Substitutions in a nanobody against an NTF2 family protein

The target was a nuclear transport factor 2 (NTF2) family protein from Rhizobium leguminosarum.

Target sequence: MQSSAAAILERWSEAERRGSALDLLEVLADQFVGVGPVGFVLSRETWVARFADGWAYESLVLDDVTFRGAGDWRIGVGTVSQEGVFQGRRTEGRFRATFVLDIGHGKVVAIQFTPIAEPPKTVKT

Starting nanobody sequence: QVQLQESGGGLVQPGGSLRLSCAASGSISGFYLLGWYRQPPGKQREWVATINKKGKLNYADSVKGRFAISRDNAKNTVYLQMNDLKPEDTAVYYCNAATFYYSSWGQGTQVTVSS

Computed backbone of the complex, before any changes:
């Protein structure tokens, strides 16, 4: 069971949903690095600044998150589904996300989003 | 997502100049990267020039010294000044705008450099 890792991700996702710079600064490690779905690399400060730049979530959902690792470190992999508004324009995205977590300090150290290519439609047999 | 529309293309003689414009349907001040790309006849789309959020400019070697990218945030417009045009500059020119979350392309404008 990865309950402390899941708790860190819930804190992160709630801070994202609220667009809360204060809450994000508390859950992101000082050395945080984030890589977005277009490939831009952001520091802790530029990651937080997204909301001041005009981003707002309408929804953010994490699904199928699995954890691996030992000691004070965990890697989480899951699906992020989001709907948001950027400067008045609605957008949505679905990403495979990798999280690097320091559970000893309760921090998210790194995030990478990868857009999920739409799979071929299949019929269950 | 922001909509982009290029204009200013046309037919020009070698050595001539054109200024391309890319009008955005909304604010471009929050975009991480704005750029111009081109697709020559029968070839893949290639990068031409970019300007980032802090105003840093980058150019493909083939256009350095001849082309200049700029932006006007108040008009939500990106420009490409093209000087000393050569036949190999013939292409459809596309504007691209990218944020953290998405990237948008314009419809393209034709530039033809011919005698």
């Amino acid at each position: 069971m990865q309950s402390s890792a899941a708790a860190i991700l819930e804190r992160w996702s709630e801070a994202e949903r609220r667009g809360s710079a204060l809450d994000l600064l508390e859950v992101l490690a000082d050395q945080f690095v984030g890589v977005g779905p277009v490939g831009f690399v952001l520091s802790r400060e530029t990651w937080v600044a997204r909301f001041a730049d005009g981003w707002a979530y309408e929804s953010l959902v994490l699904d199928d998150v699995t954890f691996r690792g030992a000691g004070d470190w965990r890697i989480g992999v899951g699906t992020v589904s989001q709907e948001g508004v950027f400067q008045g324009r609605r957008t949505e995205g679905r990403f495979r996300a990798t999280f690097v977590l320091d559970i000893g300090h309760g921090k998210v150290v790194a995030i990478q989003f990868t857009p999920i290519a739409e799979p071929p439609k299949t019929v269950k047999t | 997502q922001v909509q982009l529309q290029e204009s200013g293309g046309g037919l020009v003689q070698p050595g001539g100049s054109l200024r391309l414009s890319c009008a955005a349907s909304g604010s471009i001040s929050g975009f991480y990267l704005l750029g111009w790309y081109r697709q020559p006849p029968g070839k893949q789309r290639e990068w031409v020039a970019t300007i980032n959020k802090k105003g840093k400019l980058n150019y493909a070697d083939s256009v350095k010294g001849r082309f200049a990218i700029s932006r006007d945030n108040a008009k939500n417009t990106v420009y490409l000044q093209m000087n000393d045009l050569k036949p190999e500059d013939t292409a459809v020119y596309y504007c691209n705008a990218a944020t953290f979350y998405y990237s948008s392309w314009g419809q393209g404008t034709q530039v033809t450099v011919s005698s």

All structures and binding outcomes here were predicted by computer, and none was measured.

Variant 1. The first substitution was phenylalanine 100 to threonine, in the binder's CDR3 loop. The phenylalanine had nestled among target Gly36, Pro37, Leu42, Trp47, Arg50 and Phe113. In the prediction, the change seemed highly unfavorable to binding, so the starting sequence remained the working design. No reliable complex emerged, probably because a small polar side chain could not replace the ring unaided.

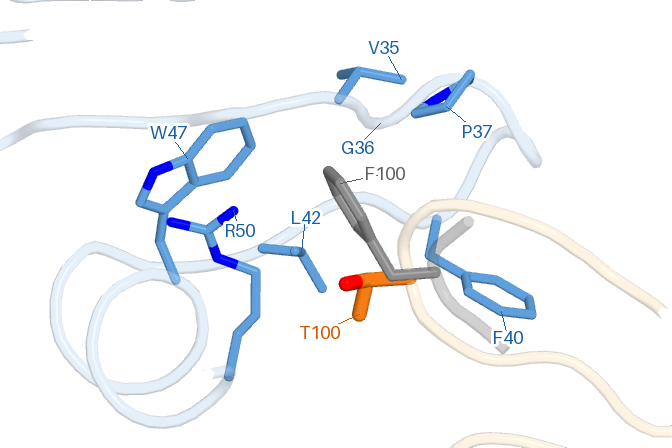
Phenylalanine 100 (gray) to threonine (orange), with target residues including Pro37, Leu42, Trp47 and Arg50 in blue. Throughout, dashed lines are the polar contacts of just the one model drawn; the discussion ignores those that don't recur across predictions.

Variant 2. Next, in CDR1, came serine 27 to arginine, glycine 30 to serine and leucine 33 to glutamine. Ser27 had grazed target Gln87, Gly30 had grazed Phe86 and Gln87, and Leu33 had rested on Phe40. Together they made the binder superior in predicted binding, and this became the working design. Arg27 formed a backbone hydrogen bond to target Gln87, Ser30 settled against Phe86, and Gln33 stayed on Phe40, although binder Ser25 lost its backbone bond to target Arg89. A closer CDR1 fit may explain the gain, but no substitution could be credited individually.

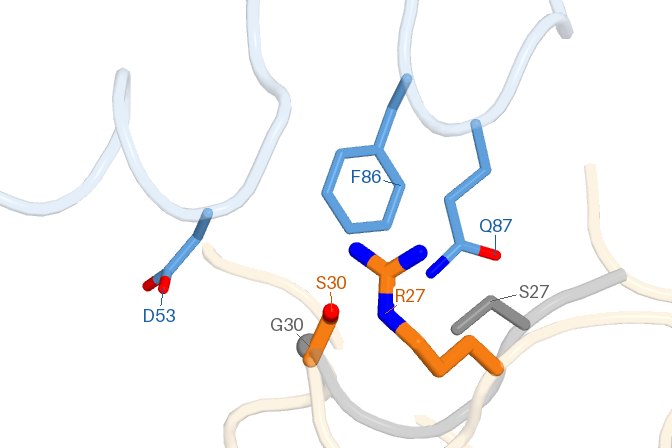
Glycine 30 to serine and serine 27 to arginine, with target Asp53, Phe86 and Gln87.

Variant 3. Phenylalanine 31 to tryptophan was paired with phenylalanine 100 to threonine. Phe31 had leaned on target Phe86, while Phe100 filled the pocket around Trp47. So altered, the binder was predicted to bind far less readily, and the pair was dropped. It could not be placed with confidence, plausibly because the missing ring at 100 again went uncompensated.

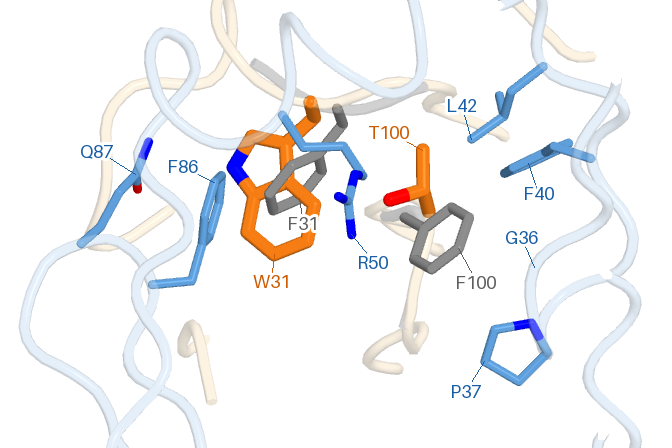
Phenylalanine 100 to threonine and phenylalanine 31 to tryptophan, with target Pro37, Leu42, Arg50 and Phe86.

Variant 4. This combined serine 30 to asparagine, glutamine 33 to leucine and phenylalanine 100 to tyrosine. The old residues had touched target Phe86, Phe40 and the Trp47 pocket, respectively. Under these substitutions, computed binding was much worse, and none was kept. The complex was too uncertain to show why.

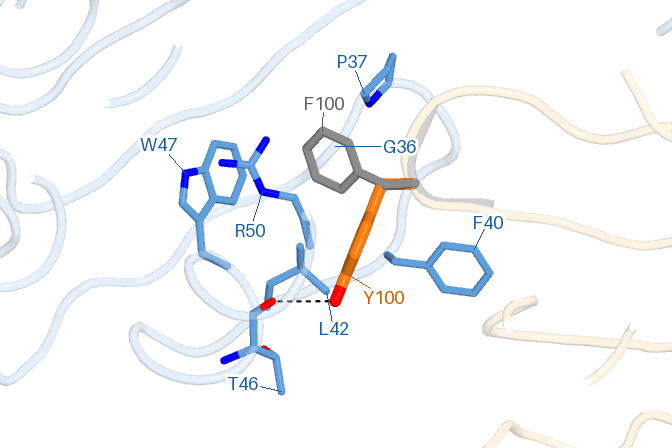
Phenylalanine 100 to tyrosine, with target Pro37, Leu42, Trp47 and Arg50.

Variant 5. Tyrosine 32 to glutamate came with threonine 99 to glycine. Tyr32 had covered target Phe40 and Leu42, and Thr99 had met Phe86. The pair was predicted to be detrimental to binding and was set aside. Glu32 held only target Phe40, while Gly99 merely brushed Val38 and Phe40. Either a charge beside a hydrophobic patch or the missing side chain at 99 could have been responsible.

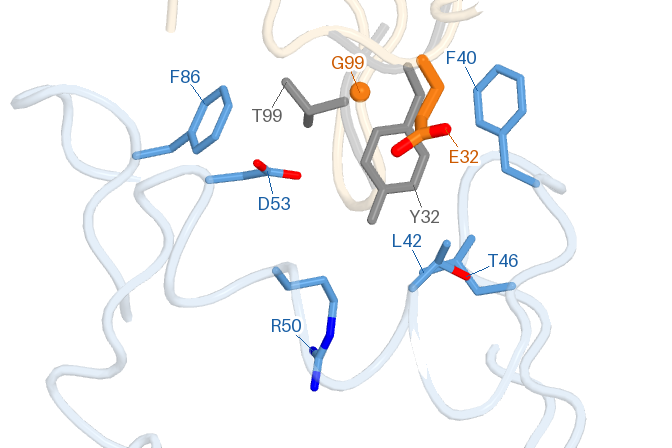
Tyrosine 32 to glutamate and threonine 99 to glycine, with target Phe40, Leu42 and Phe86.

Variant 6. Arginine 27 to serine accompanied tyrosine 102 to glutamine, in CDR3. Arg27 had its backbone bond to target Gln87, and Tyr102 had skimmed Val38, Phe86 and Thr91. As modelled, the pair seemed unfavorable to binding, and the working design stood. Ser27 kept the backbone bond, and Gln102 lay against target Thr91 and hydrogen-bonded to it, so the contacts did not explain the decline.

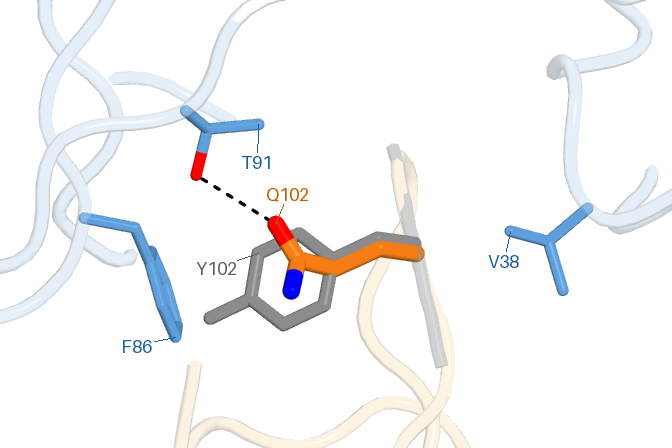
Tyrosine 102 to glutamine, with target Val38, Phe86 and Thr91.

Variant 7. Serine 103 to glutamate changed a CDR3 residue that had scarcely reached target Val38. In predicted binding, it left the binder on par with the working design, and it was not adopted. Glu103 made the same glancing contact, suggesting a position too peripheral for the charge to matter.

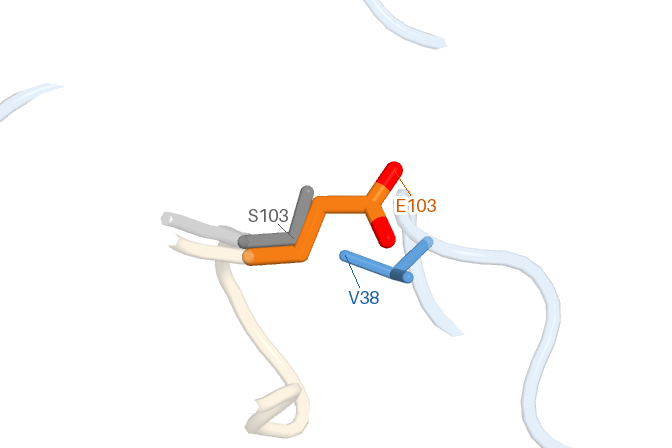
Serine 103 to glutamate, with target Val38.

Variant 8. Here the substitutions were arginine 27 to valine, glutamine 33 to tryptophan and tyrosine 102 to isoleucine. Arg27 had bonded to target Gln87, Gln33 had sat on Phe40, and Tyr102 had lightly touched Val38, Phe86 and Thr91. With all three, the binder was expected to bind far less readily, and they were discarded. No dependable structure resulted, leaving the cause open.

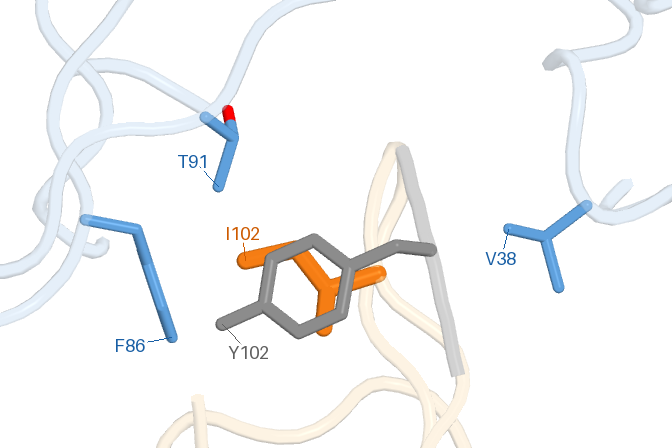
Tyrosine 102 to isoleucine, with target Val38, Phe86 and Thr91.

Variant 9. Phenylalanine 100 to tyrosine was now tried alone, adding a hydroxyl to the ring in the target's Trp47 pocket. Under this substitution, predicted binding was worse, so phenylalanine stayed. Tyr100 touched the same target residues, and binder Tyr102 gained packing against target Phe86. The contacts showed no obvious fault, though burying a hydroxyl in largely nonpolar surroundings may have carried a cost.

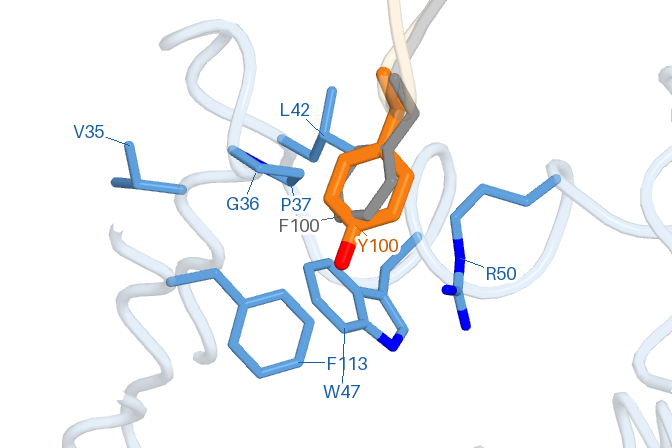
Phenylalanine 100 to tyrosine, with target Pro37, Leu42, Trp47, Arg50 and Phe113.

Variant 10. This joined glutamine 33 to tyrosine, tyrosine 101 to arginine and serine 103 to leucine. Gln33 had contacted target Phe40, and Ser103 had grazed Val38. Tyr101, in CDR3, had hydrogen-bonded to target Arg50, Trp55 and Tyr57 and lain against the latter two. The set was computed to be severely detrimental to binding and was rejected. No trustworthy arrangement emerged, so repulsion between binder Arg101 and target Arg50 was only one possible cause.

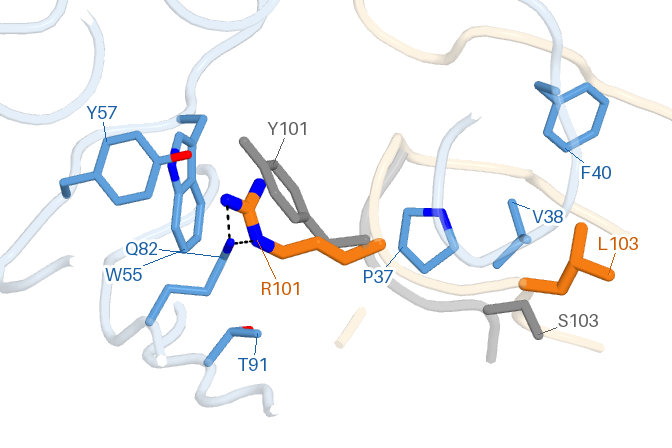
Tyrosine 101 to arginine and serine 103 to leucine, with target Val38, Trp55 and Tyr57.

Variant 11. Tyrosine 101 to isoleucine put a branched aliphatic group where the ring had engaged target Arg50, Trp55 and Tyr57. Placed in the working design, it seemed unfavorable to predicted binding and was not retained. Ile101 lay against target Pro37 and Phe95 instead. Binder Ser30 gained a hydrogen bond to target Gln87, and binder Tyr102 pressed on target Phe86, but apparently neither made up for the lost contacts.

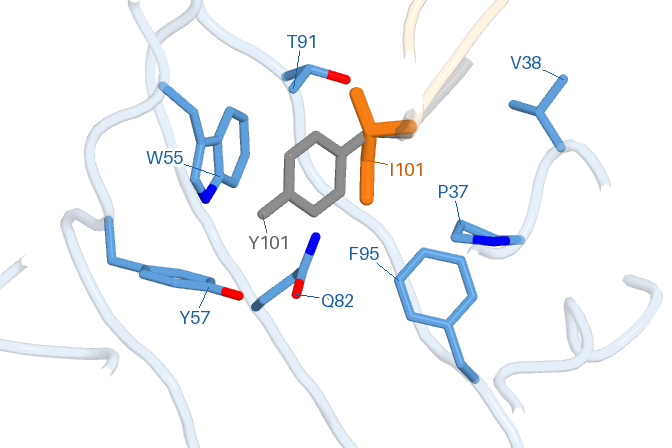
Tyrosine 101 to isoleucine, with target Pro37, Trp55, Tyr57 and Phe95.

Variant 12. Tyrosine 101 to methionine replaced the same ring, with the same target partners, by a flexible chain. This left modelled binding level with the working design, which kept its tyrosine. Met101 made no hydrogen bonds but fitted against target Pro37, Trp55, Gln82 and Phe95. Unlike isoleucine it still reached Trp55, suggesting that sufficient packing could stand in for the polar contacts.

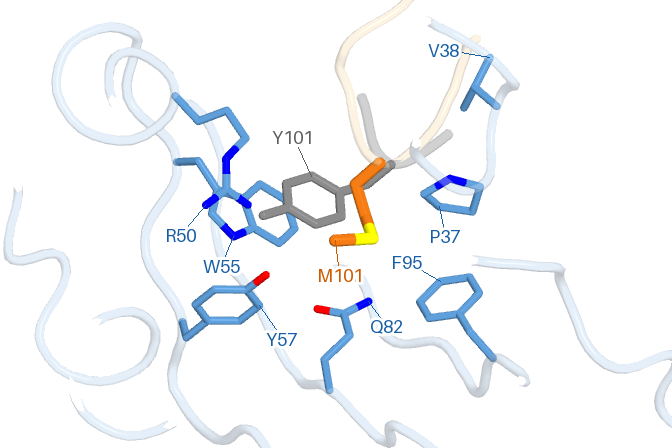
Tyrosine 101 to methionine, with target Pro37, Trp55, Gln82 and Phe95.

Variant 13. CDR1 received glycine 26 to lysine, arginine 27 to histidine and tyrosine 32 to lysine. Gly26 had just reached target Gln87, Arg27 had bonded to it, and Tyr32 had covered Phe40 and Leu42. The binder was now predicted to bind much less readily, and the changes were abandoned. Its placement was unresolved. Lysine at 32 may have suited the hydrophobic patch poorly, but its effect was not isolated.

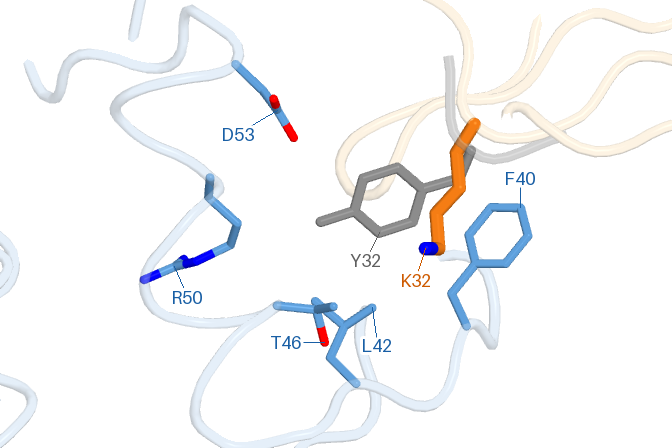
Tyrosine 32 to lysine, with target Phe40, Leu42 and Thr46.

Variant 14. Threonine 99 to tryptophan was paired with phenylalanine 100 to threonine. Thr99 had touched target Phe86, and Phe100 had occupied the Trp47 pocket. Under this pair, predicted binding was better, and both entered the working design. Trp99 spanned target Arg50, Trp55 and Phe86, while Thr100 retained only Arg50. Binder Tyr101 reached target Phe113, formerly a partner of Phe100, and binder Ser30 hydrogen-bonded to target Gln87. Since the earlier Thr100 variants had fared so poorly, the large neighboring ring probably compensated by packing in a different place.

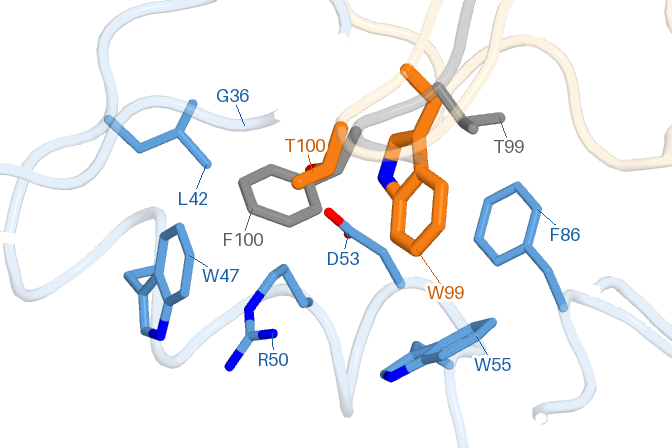
Phenylalanine 100 to threonine and threonine 99 to tryptophan, with target Trp47, Arg50, Trp55 and Phe86.

Variant 15. Tyrosine 32 to leucine came with tryptophan 99 to valine. Tyr32 had lain across target Phe40, Leu42 and Thr46, and Trp99 across Arg50, Trp55 and Phe86. Relative to the working design, the pair was predicted to be detrimental to binding, and it was dropped. Leu32 kept only target Phe40, Val99 kept only Phe86, and binder Ser30 lost its bond to target Gln87. Both replacements were hydrophobic, so the likely shortfall was reach, at either position or both.

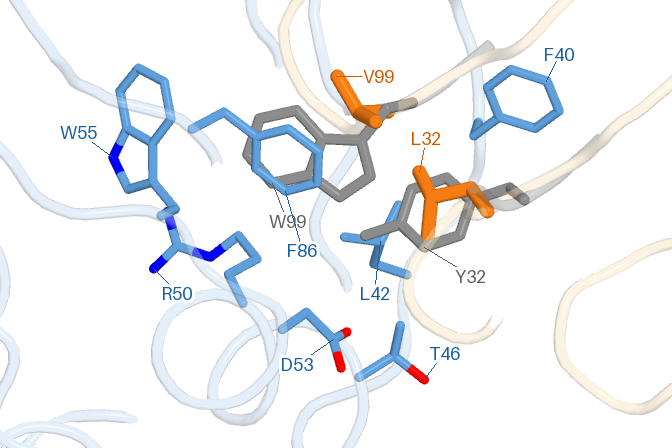
Tryptophan 99 to valine and tyrosine 32 to leucine, with target Phe40, Leu42, Trp55 and Phe86.

Variant 16. Tyrosine 102 to phenylalanine removed the hydroxyl from a ring that by now rested on target Phe86 and Thr91. In computed binding, this made the binder superior to the working design, and it was carried forward. Phe102 kept only target Phe86, but binder Trp99 gained packing and a hydrogen bond with target Asp53, and binder Thr100 reached target Leu42. The benefit may have come indirectly, from CDR3 settling differently.

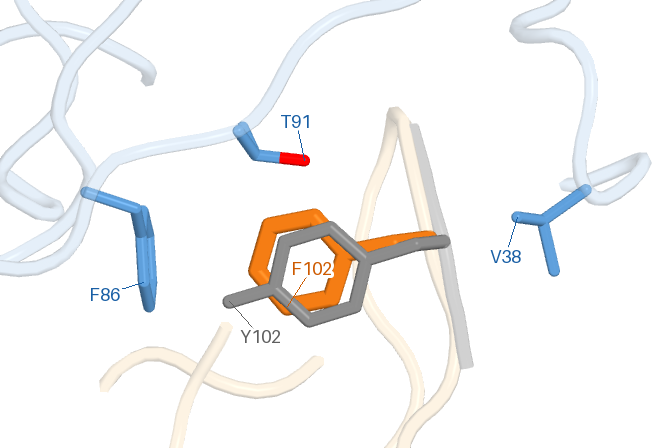
Tyrosine 102 to phenylalanine, with target Val38, Phe86 and Thr91.

Variant 17. Tyrosine 101 to tryptophan enlarged a residue that had sat among target Pro37, Trp55, Gln82, Phe95 and Phe113, hydrogen-bonding to Arg50 and Tyr57. In the prediction this seemed strongly unfavorable to binding, and tyrosine stayed. Trp101 lost those bonds and lay against target Gly36, Pro37, Trp47, Arg50 and Phe113. Binder Thr100 came off target Arg50, and the backbone bond from binder Gln1 moved from target Arg90 to Arg89. The indole was perhaps too bulky for the tyrosine's site.

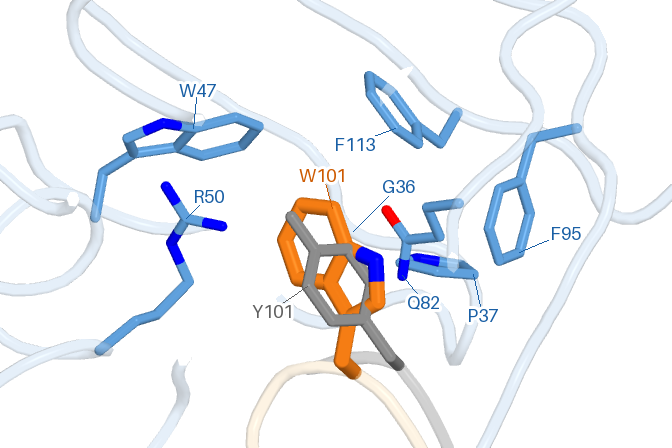
Tyrosine 101 to tryptophan, with target Pro37, Trp47, Arg50 and Phe113.

Variant 18. This combined serine 30 to asparagine, tyrosine 101 to histidine and phenylalanine 102 to tyrosine. Ser30 had hydrogen-bonded to target Gln87 and the Asp53 backbone, Tyr101 had filled the site by Trp55 and Phe95, and Phe102 had touched Phe86. Carrying these, the binder was expected to bind far less readily, and none was kept. Asn30 held target Asp53 but not Gln87, His101 kept only the Arg50 bond and Trp55 contact, and Tyr102 stayed on Phe86. Binder Thr100 gained a backbone bond with target Val38, but Arg27 lost its bonds to the backbone of target Ala52 and Asp53, and Tyr32 left target Thr46. Histidine may have underfilled its site, though the reversal at 102 probably contributed too.

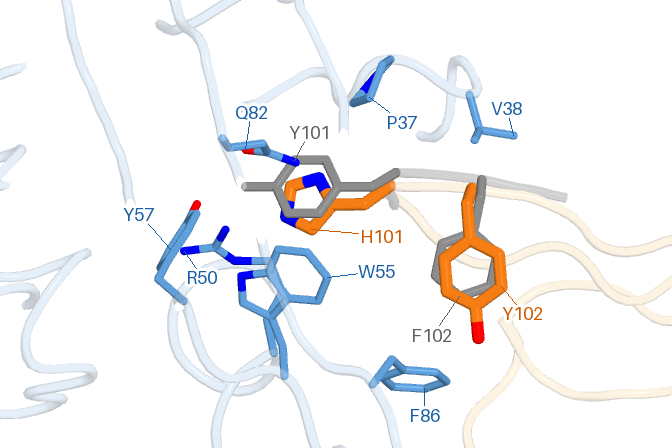
Tyrosine 101 to histidine and phenylalanine 102 to tyrosine, with target Arg50, Trp55, Tyr57 and Phe86.

The best design overall was variant 16, with a confidently modelled interface and far better predicted binding than the start. It had acquired Arg27, Ser30, Gln33, Trp99, Thr100 and Phe102.

Final sequence: QVQLQESGGGLVQPGGSLRLSCAASGRISSFYQLGWYRQPPGKQREWVATINKKGKLNYADSVKGRFAISRDNAKNTVYLQMNDLKPEDTAVYYCNAAWTYFSSWGQGTQVTVSS

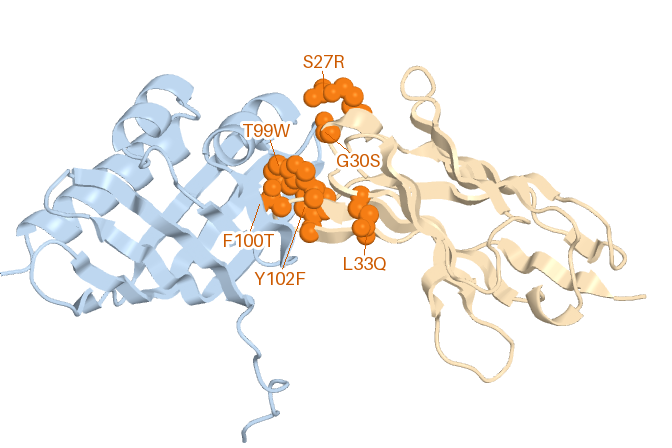
The final complex, with the target pale blue, the binder pale orange and side chains that differ from the start as orange spheres.

So what did this target want from a binder? The predictions favored an aromatic CDR3 with a large ring at 99 or 100, best supplied as Trp99 beside Thr100, reaching target Arg50, Asp53, Trp55 and Phe86. At binder position 101 they favored a side chain that packed broadly and reached target Trp55: tyrosine or, in an earlier background, methionine. At 102 they preferred phenylalanine to tyrosine against target Phe86.

In CDR1, where substitutions were only tested in groups, the favored design placed Phe31 on target Phe86, Tyr32 and Gln33 on target Phe40, and polar Arg27 and Ser30 within hydrogen-bonding reach of target Asp53 and Gln87. Binder Lys53, never varied, formed a salt bridge with target Asp53.

The predictions argued against removing the ring at 100 without compensation, against tyrosine there, and against isoleucine or tryptophan at 101. Less certainly, because other substitutions came with them, they also disfavored arginine or histidine at 101 and charged or smaller side chains at 32.